The binder covers a surface of a Verrucomicrobiota acyl-CoA thioesterase built mainly from beta strands, where valine, alanine and threonine side chains lie among loops and a few charged residues. The binder is a nanobody, a single antibody domain whose framework carries the loops CDR1, CDR2 and CDR3.

Target sequence: MRDQPRGELVIQTIAMPKDTNANGDIFGGWVTSQMDLGSGILAAKTAHARVVTVAMEGMSFLEPVRVGDTVSCYARVEKIGRTSMTIPVEVWVTRHMTGEERRVTHGVFTLVAVDESGSPNLERRTNDRVRMKRPLQRFSASTI

Starting nanobody: EVQLVESGGGLVQAGGSLRLSCVASGISLSSYILAWYRQPPGNERDWVATIVGDDEYYADSVKGRFTVSRDNAKNTLYLQMNSLEPEDTATYYCWDVQRNIWGQGTLVTVSS

Here is the predicted structure of the unmutated complex.
């Protein structure tokens, strides 16, 4: 049986020659950066707040990404803590030459909702149910 | 000016321990998200550990062996590294995640 992507599509792009090392291989670091960006998009949407990545765990690079591949990141919110979100991410490619779709990378990202200063929202560390601080939109001169 | 300066690296035999320090100037570390990364020779920079308030996160490769902590009175982030393996050989960097400020790094070499 063929696996299916899990989660929401958060990034779709094409792997380009500028993303390669000297041997023409797509950097694993570039792939990780796409996953980070995608997890951040979902986390920020979920929290309605600025987020920062604090952990990248269980990273598995199963197959190389090749120049010309369509690279698709799928993300889902697996768990919500007091200020944190656990977001599994899968990377799938559509191979340029064959159209074959394959999962090539997966990992688990932890992102934290932060205030404008970049500090964690510690007011949500009570024994109450999980909550994310969500700043009110402010258009005053003191905010901008 | 905001600066992060790592120290405590050196040569150690496998199974040994080291404690790295990262001293901040120009900012207070008490409220920020701080991380340790490492760059093995000829390789990309890898995440090691992050501290968020009292919460600690560790890469799978270092869980149970490394401990991140901070001392707010000394404005210092620490990484205690135990049961060191040759694969831990790298330049270790501290990182202020919010401000995107890196230290200069400290070299750890673990010999067989």

Numbering runs sequentially along each chain and follows no antibody scheme. All structures and effects on binding described here are computed predictions, and none is a laboratory measurement.

In the starting model, binder residues I33, T50, V52 and Y57 gather around target V54. From the framework, W47 lies against target A55, M56 and E57, and K63 forms a salt bridge with that glutamate. Each variant is made from the parent sequence, the best design so far, and compared with it.

I33H/V52A is predicted to impair binding severely. In the parent sequence, both binder residues touch target V54 and P120, and binder V52 also reaches target V112. The variant cannot be placed reliably on the target. A more polar ring and a shortened side chain may both weaken this hydrophobic contact, but their effects cannot be separated.

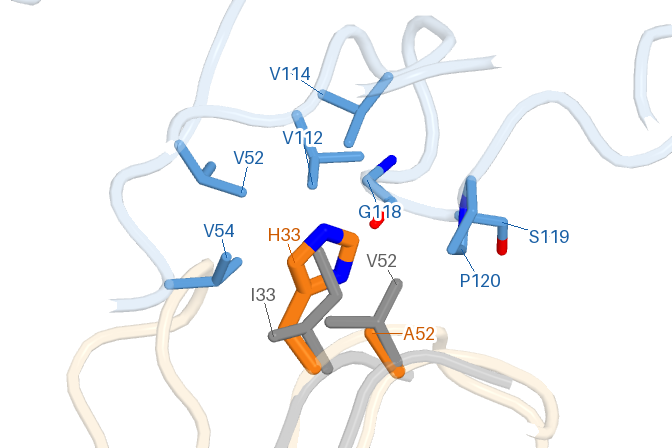
I33H/V52A laid onto the parent's pose, with old side chains in gray, new ones in orange and target residues, including V54, V112 and P120, in blue. The close-ups each come from a single predicted structure, whose polar contacts are dashed; a bond that most other predictions lack is treated as absent in the text.

With Y57A, predicted affinity falls sharply. This CDR2 tyrosine spans target V54, A55 and T110, and no dependable pose emerges without it. Alanine keeps only a methyl group, which probably leaves that stretch of strand uncovered.

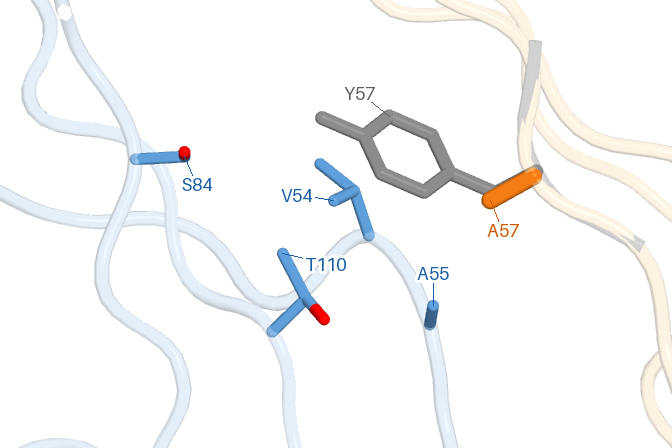
Y57A on the parent's pose, beside target V54, A55 and T110.

T50A/D55E is predicted to be very harmful. Binder T50 rests against target V54 and hydrogen bonds to its backbone, whereas binder D55 has no stable partner. Loss of the threonine hydroxyl is a plausible cause, though the variant's pose is uncertain and D55E may contribute.

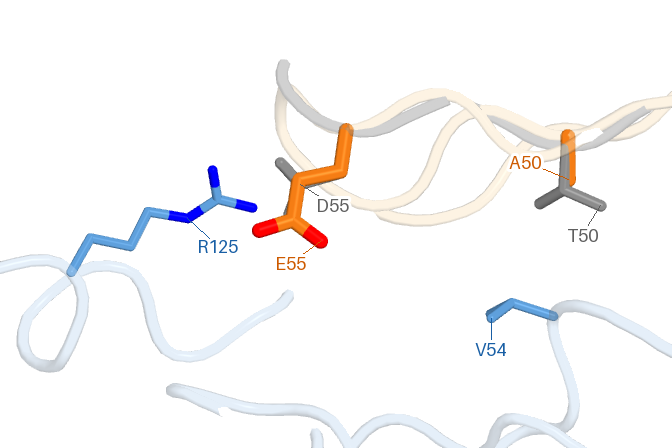
T50A/D55E on the parent's pose, with target V54 and R125.

The predicted effect of T50I/Y57G is strongly negative. Isoleucine is branched like threonine but cannot make its side-chain hydrogen bond to target V54, and glycine removes the ring that covers target A55 and T110. Either loss might explain why no convincing complex is found.

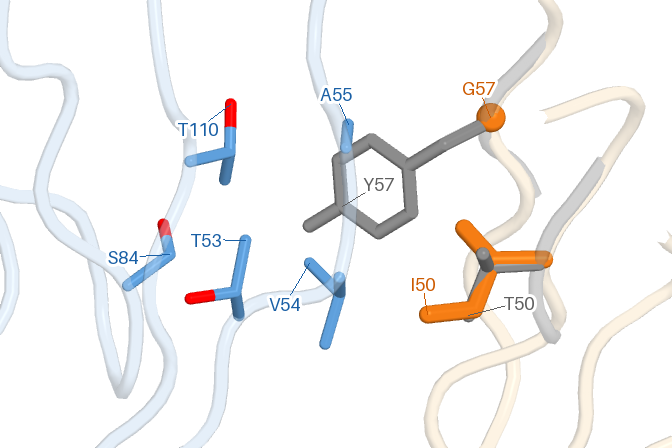
T50I/Y57G on the parent's pose, near target V54, A55 and T110.

S31T/G53E is predicted to improve binding. Neither original residue has a lasting contact. In a shifted pose, binder T31 grazes target S119 and P120, while binder E53 forms a salt bridge with target R82. Pairing opposite charges is an appealing explanation, but the substitutions arrive together and neither can claim the gain alone. Both enter the parent sequence.

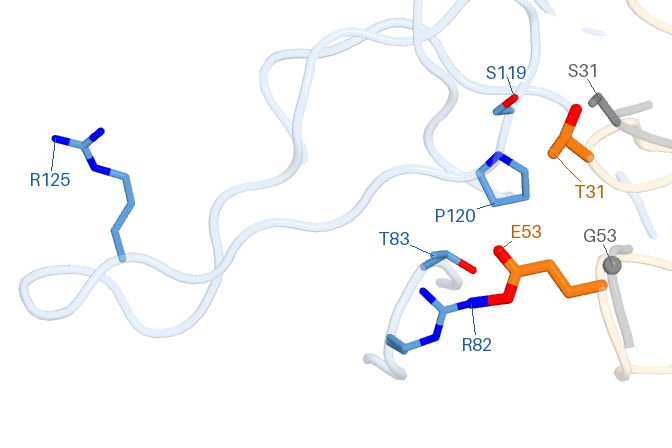
S31T/G53E with target R82, S119 and P120.

T31S/Y57M is predicted to diminish binding greatly. The reversion trims a residue with only a faint contact, while methionine puts a flexible chain in place of the flat ring on target V54, A55 and T110. The variant has no trustworthy pose. Given the Y57A result, the tyrosine is the likelier loss.

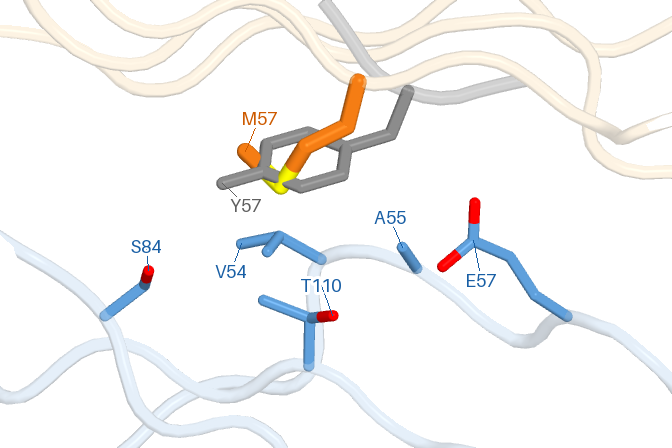
Y57M near target V54, A55 and T110.

For I33K/V97S, predicted affinity drops steeply. In the current parent sequence, binder I33 touches target V112, and V97 in CDR3 sits against target V52 and F139. A charge and a small polar group presumably suit these nonpolar neighbours poorly, although the variant's placement is too uncertain to show how.

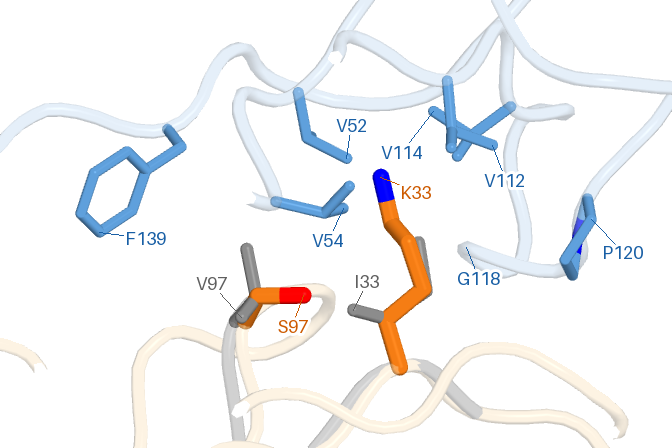
I33K/V97S on the parent's pose, with target V52, V112 and F139.

Y57F is predicted to be very harmful. Phenylalanine lacks only the tyrosine hydroxyl and still meets target V54, A55 and T110, though the pose moves. The retained contacts do not explain so large a loss. The result suggests that the hydroxyl matters, and shows that a conservative substitution can be costly.

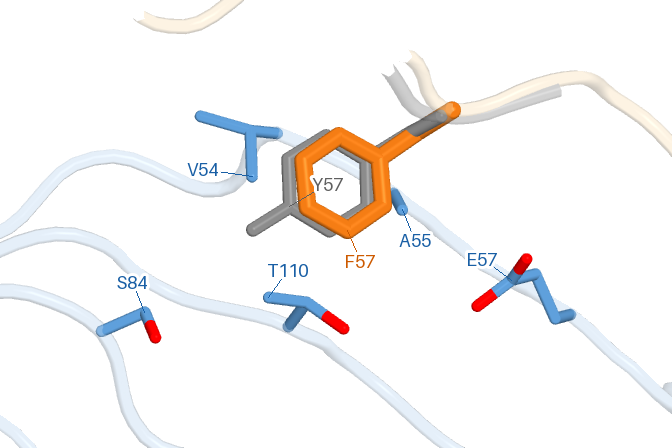
Y57F against target V54, A55 and T110.

E53Y is predicted to be harmless, leaving binding about the same. The binder gives up its salt bridge to target R82 and, in an altered pose, lays the tyrosine against target P120, L122 and I144. New packing may offset the lost charge pair, or that pair may be worth little. The parent sequence keeps E53.

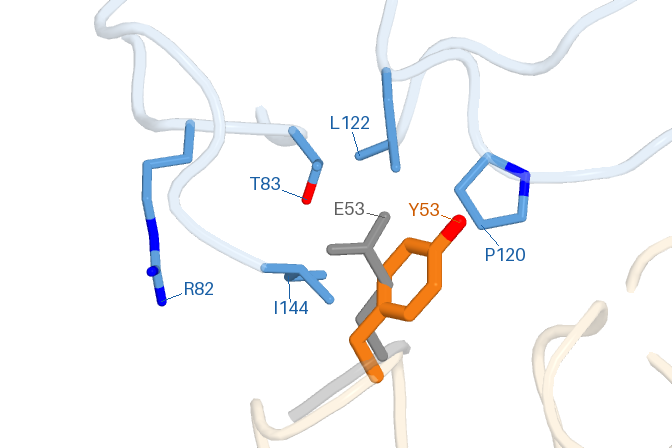
E53Y with target R82, P120, L122 and I144.

Y57H/N100T is predicted to impair binding. Histidine keeps target A55 and T110 and hydrogen bonds to target E57, but leaves target V54. As the pose shifts, binder E53 trades its salt bridge for packing against target R82 and hydrogen bonds to target T83. Binder position 100, in CDR3, has no stable contact in either form. The added hydrogen bonds apparently fail to replace the tyrosine's fit.

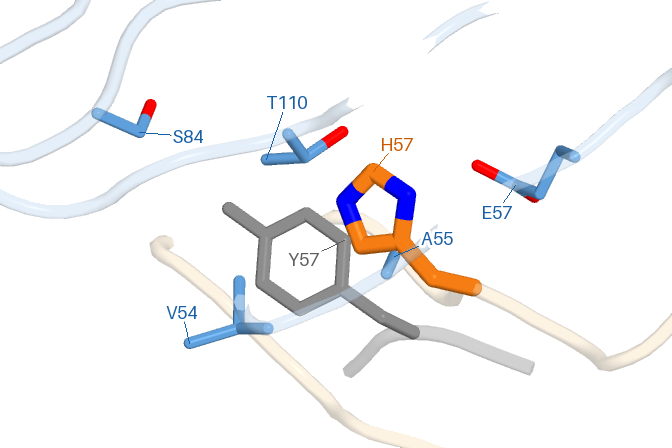
Y57H beside target A55, E57 and T110.

With Y32S, predicted affinity rises. The CDR1 tyrosine only brushes target S119, and the serine makes no steady contact, so the contacts offer no clear reason. Removing bulk may help the loop settle. S32 joins T31 and E53 in the parent sequence.

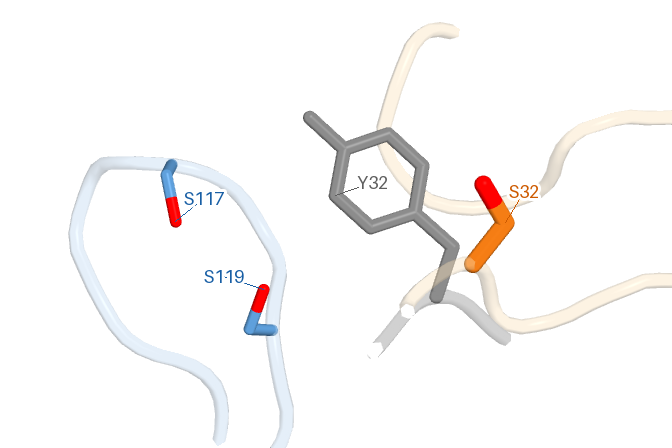
Y32S near target S117 and S119.

E53Q/Y57I has a negative predicted effect. Glutamine stays against target P120 but lacks the charge for the bridge to target R82, and isoleucine touches target S84 instead of the tyrosine's usual partners. The binder repositions, losing the T50 hydrogen bond to the backbone of target V54 while its Y37 gains one there. Binder W47 also leaves target M56, so the cost may be spread across the interface.

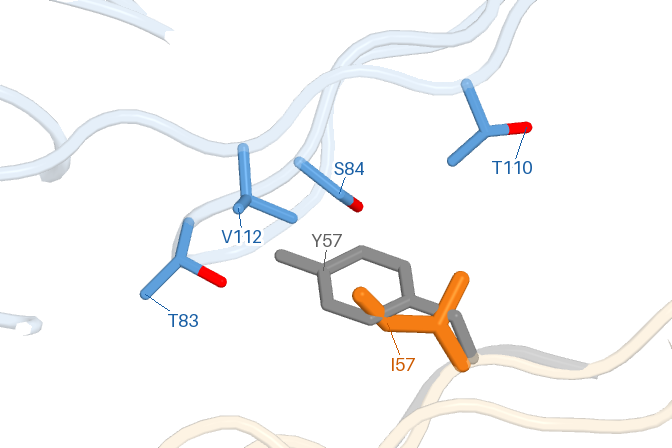
Y57I with the parent laid onto the new pose, near target S84, T110 and V112.

I33S is predicted to diminish binding. The isoleucine, which now lies against target P120, gives way to a serine that only skims target T83 and V112. The pose changes, and binder V52 and Y57 both lose target V54. This single substitution suggests that I33 helps hold its neighbours on the hydrophobic patch.

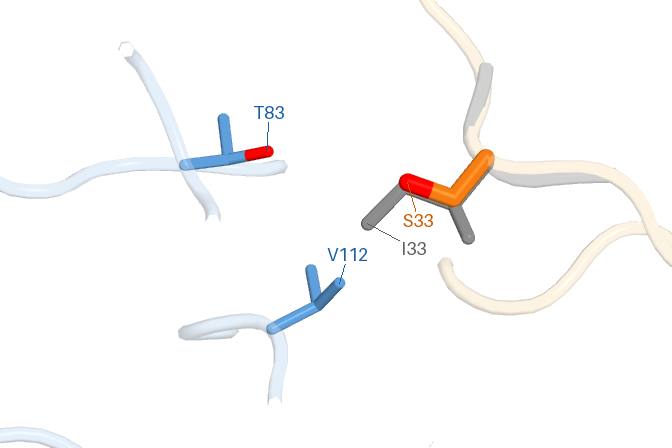
I33S with the parent laid onto the new pose, beside target T83 and V112.

Predicted affinity falls a long way with I33V/Y58L. Valine makes only glancing contact with target V52, V54 and P120, where isoleucine sits against the proline. Binder position 58, in CDR2, hardly reaches target E57 before or after. The shorter side chain at 33 may matter, but these modest changes do not account for the size of the loss, and Y58L could share the blame.

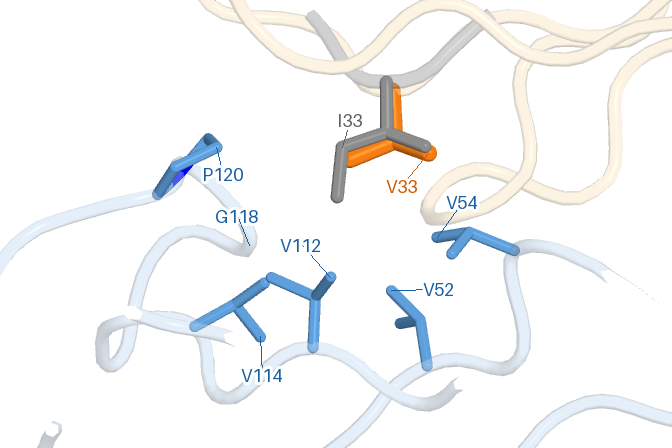
I33V among target V52, V54 and P120.

T50D/Y57G is predicted to impair binding heavily. No reliable pose remains. Glycine again strips away the tyrosine ring, and aspartate would bring a charge beside nonpolar target V54. Since removing the ring alone is already very damaging in the predictions, this variant says little about aspartate itself.

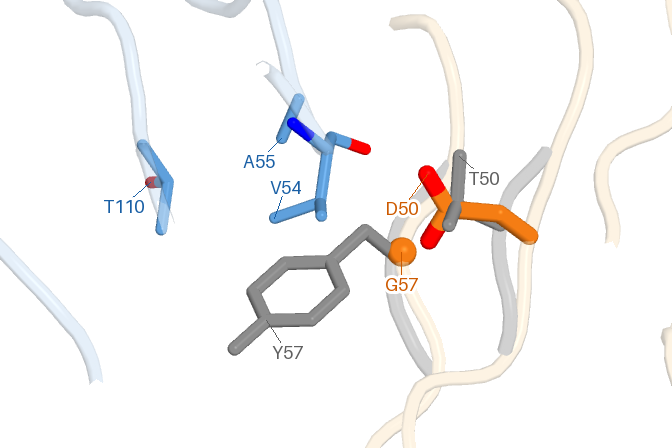
T50D/Y57G on the parent's pose, with target V54, A55 and T110.

The predicted effect of Y57Q/Y58V is also strongly negative. Glutamine offers polar groups but no ring to lay over target V54, A55 and T110, and valine replaces a tyrosine that just reaches target E57. The complex cannot be modelled with confidence, as with several earlier replacements of binder Y57.

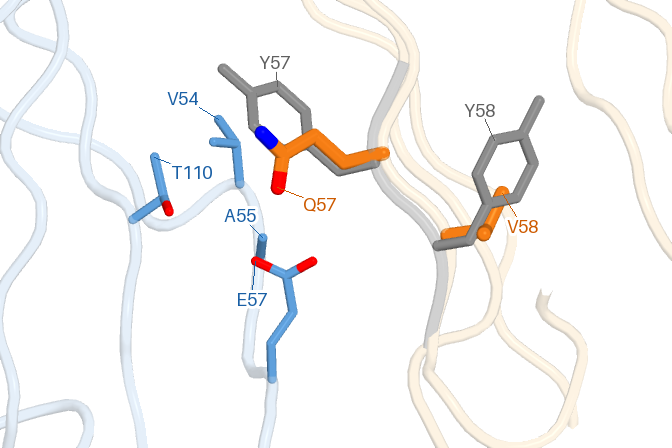
Y57Q/Y58V on the parent's pose, near target V54, A55, E57 and T110.

E53P leaves predicted affinity essentially unchanged. Proline loses both the salt bridge to target R82 and the contact with target P120, and gains no steady partner. Together with E53Y, this implies that the bridge is dispensable, and it cautions against crediting the earlier S31T/G53E gain to charge. The parent sequence retains E53.

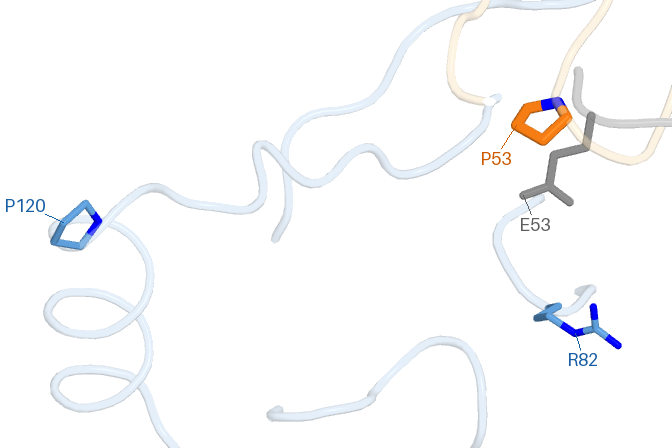
E53P with target R82 and P120.

L29V/Q98I is predicted to boost binding. In CDR3, Q98 touches target G118, hydrogen bonds to its backbone and makes a backbone hydrogen bond to target R50. Isoleucine gives up those bonds and nestles against target V52, V114 and G118, while binder I33 loses its contact with target P120. Binder position 29, in CDR1, has no stable contact either way. Better hydrophobic coverage by I98 is the natural inference, though an indirect effect of V29 cannot be excluded. Both substitutions are kept.

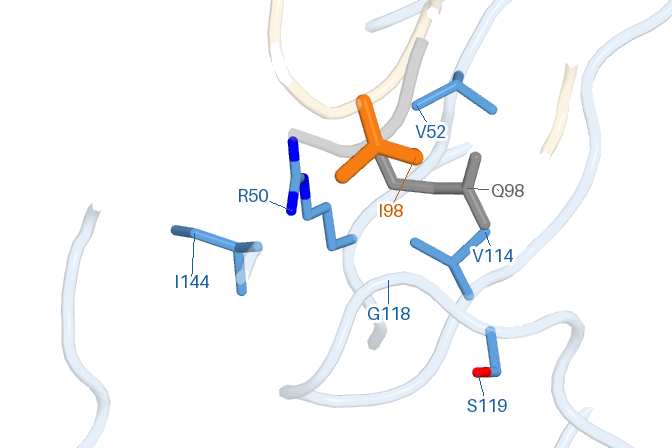
Q98I among target R50, V52, V114 and G118.

The best design overall thus carries L29V/S31T/Y32S/G53E/Q98I. It is predicted to bind far better than the starting nanobody, and its interface is modelled with confidence.

Final sequence: EVQLVESGGGLVQAGGSLRLSCVASGISVSTSILAWYRQPPGNERDWVATIVEDDEYYADSVKGRFTVSRDNAKNTLYLQMNSLEPEDTATYYCWDVIRNIWGQGTLVTVSS

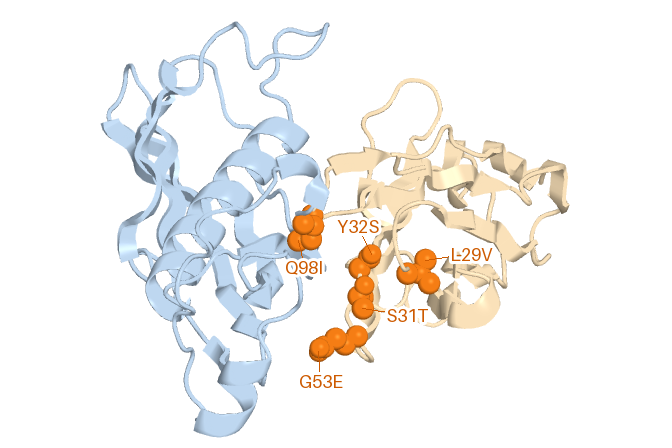
The whole final complex, with the target in pale blue, the binder in pale orange and side chains that differ from the start as orange spheres.

The predictions favor a binder that covers the nonpolar strand surface around target V54 closely. In CDR2, that means tyrosine at 57 across target V54, A55 and T110: every variant replacing it fares worse, even with phenylalanine. Beside it, binder T50 supplies a hydrogen bond to the target backbone and binder V52 adds compact hydrophobic packing, although both are changed only alongside other residues. Isoleucine is preferred at binder position 33, perhaps as a support, since it has no steady target contact in the final model. In CDR3, the favored design places aliphatic V97 and I98 against target V52, with I98 extending to target V114.

The framework completes the modelled interface, with E44 on target F27, W47 on target A55, M56 and E57, D60 bonded to the backbone of target G58, and K63 paired with target E57, though no variant tests these positions. Binder position 53 is permissive, accepting glutamate, tyrosine or proline, and serine is favored over tyrosine at 32. The predictions argue against replacing Y57, against shrinking or adding polarity to the side chains over the target's valines, and against assuming that an extra hydrogen bond or salt bridge will repay lost packing.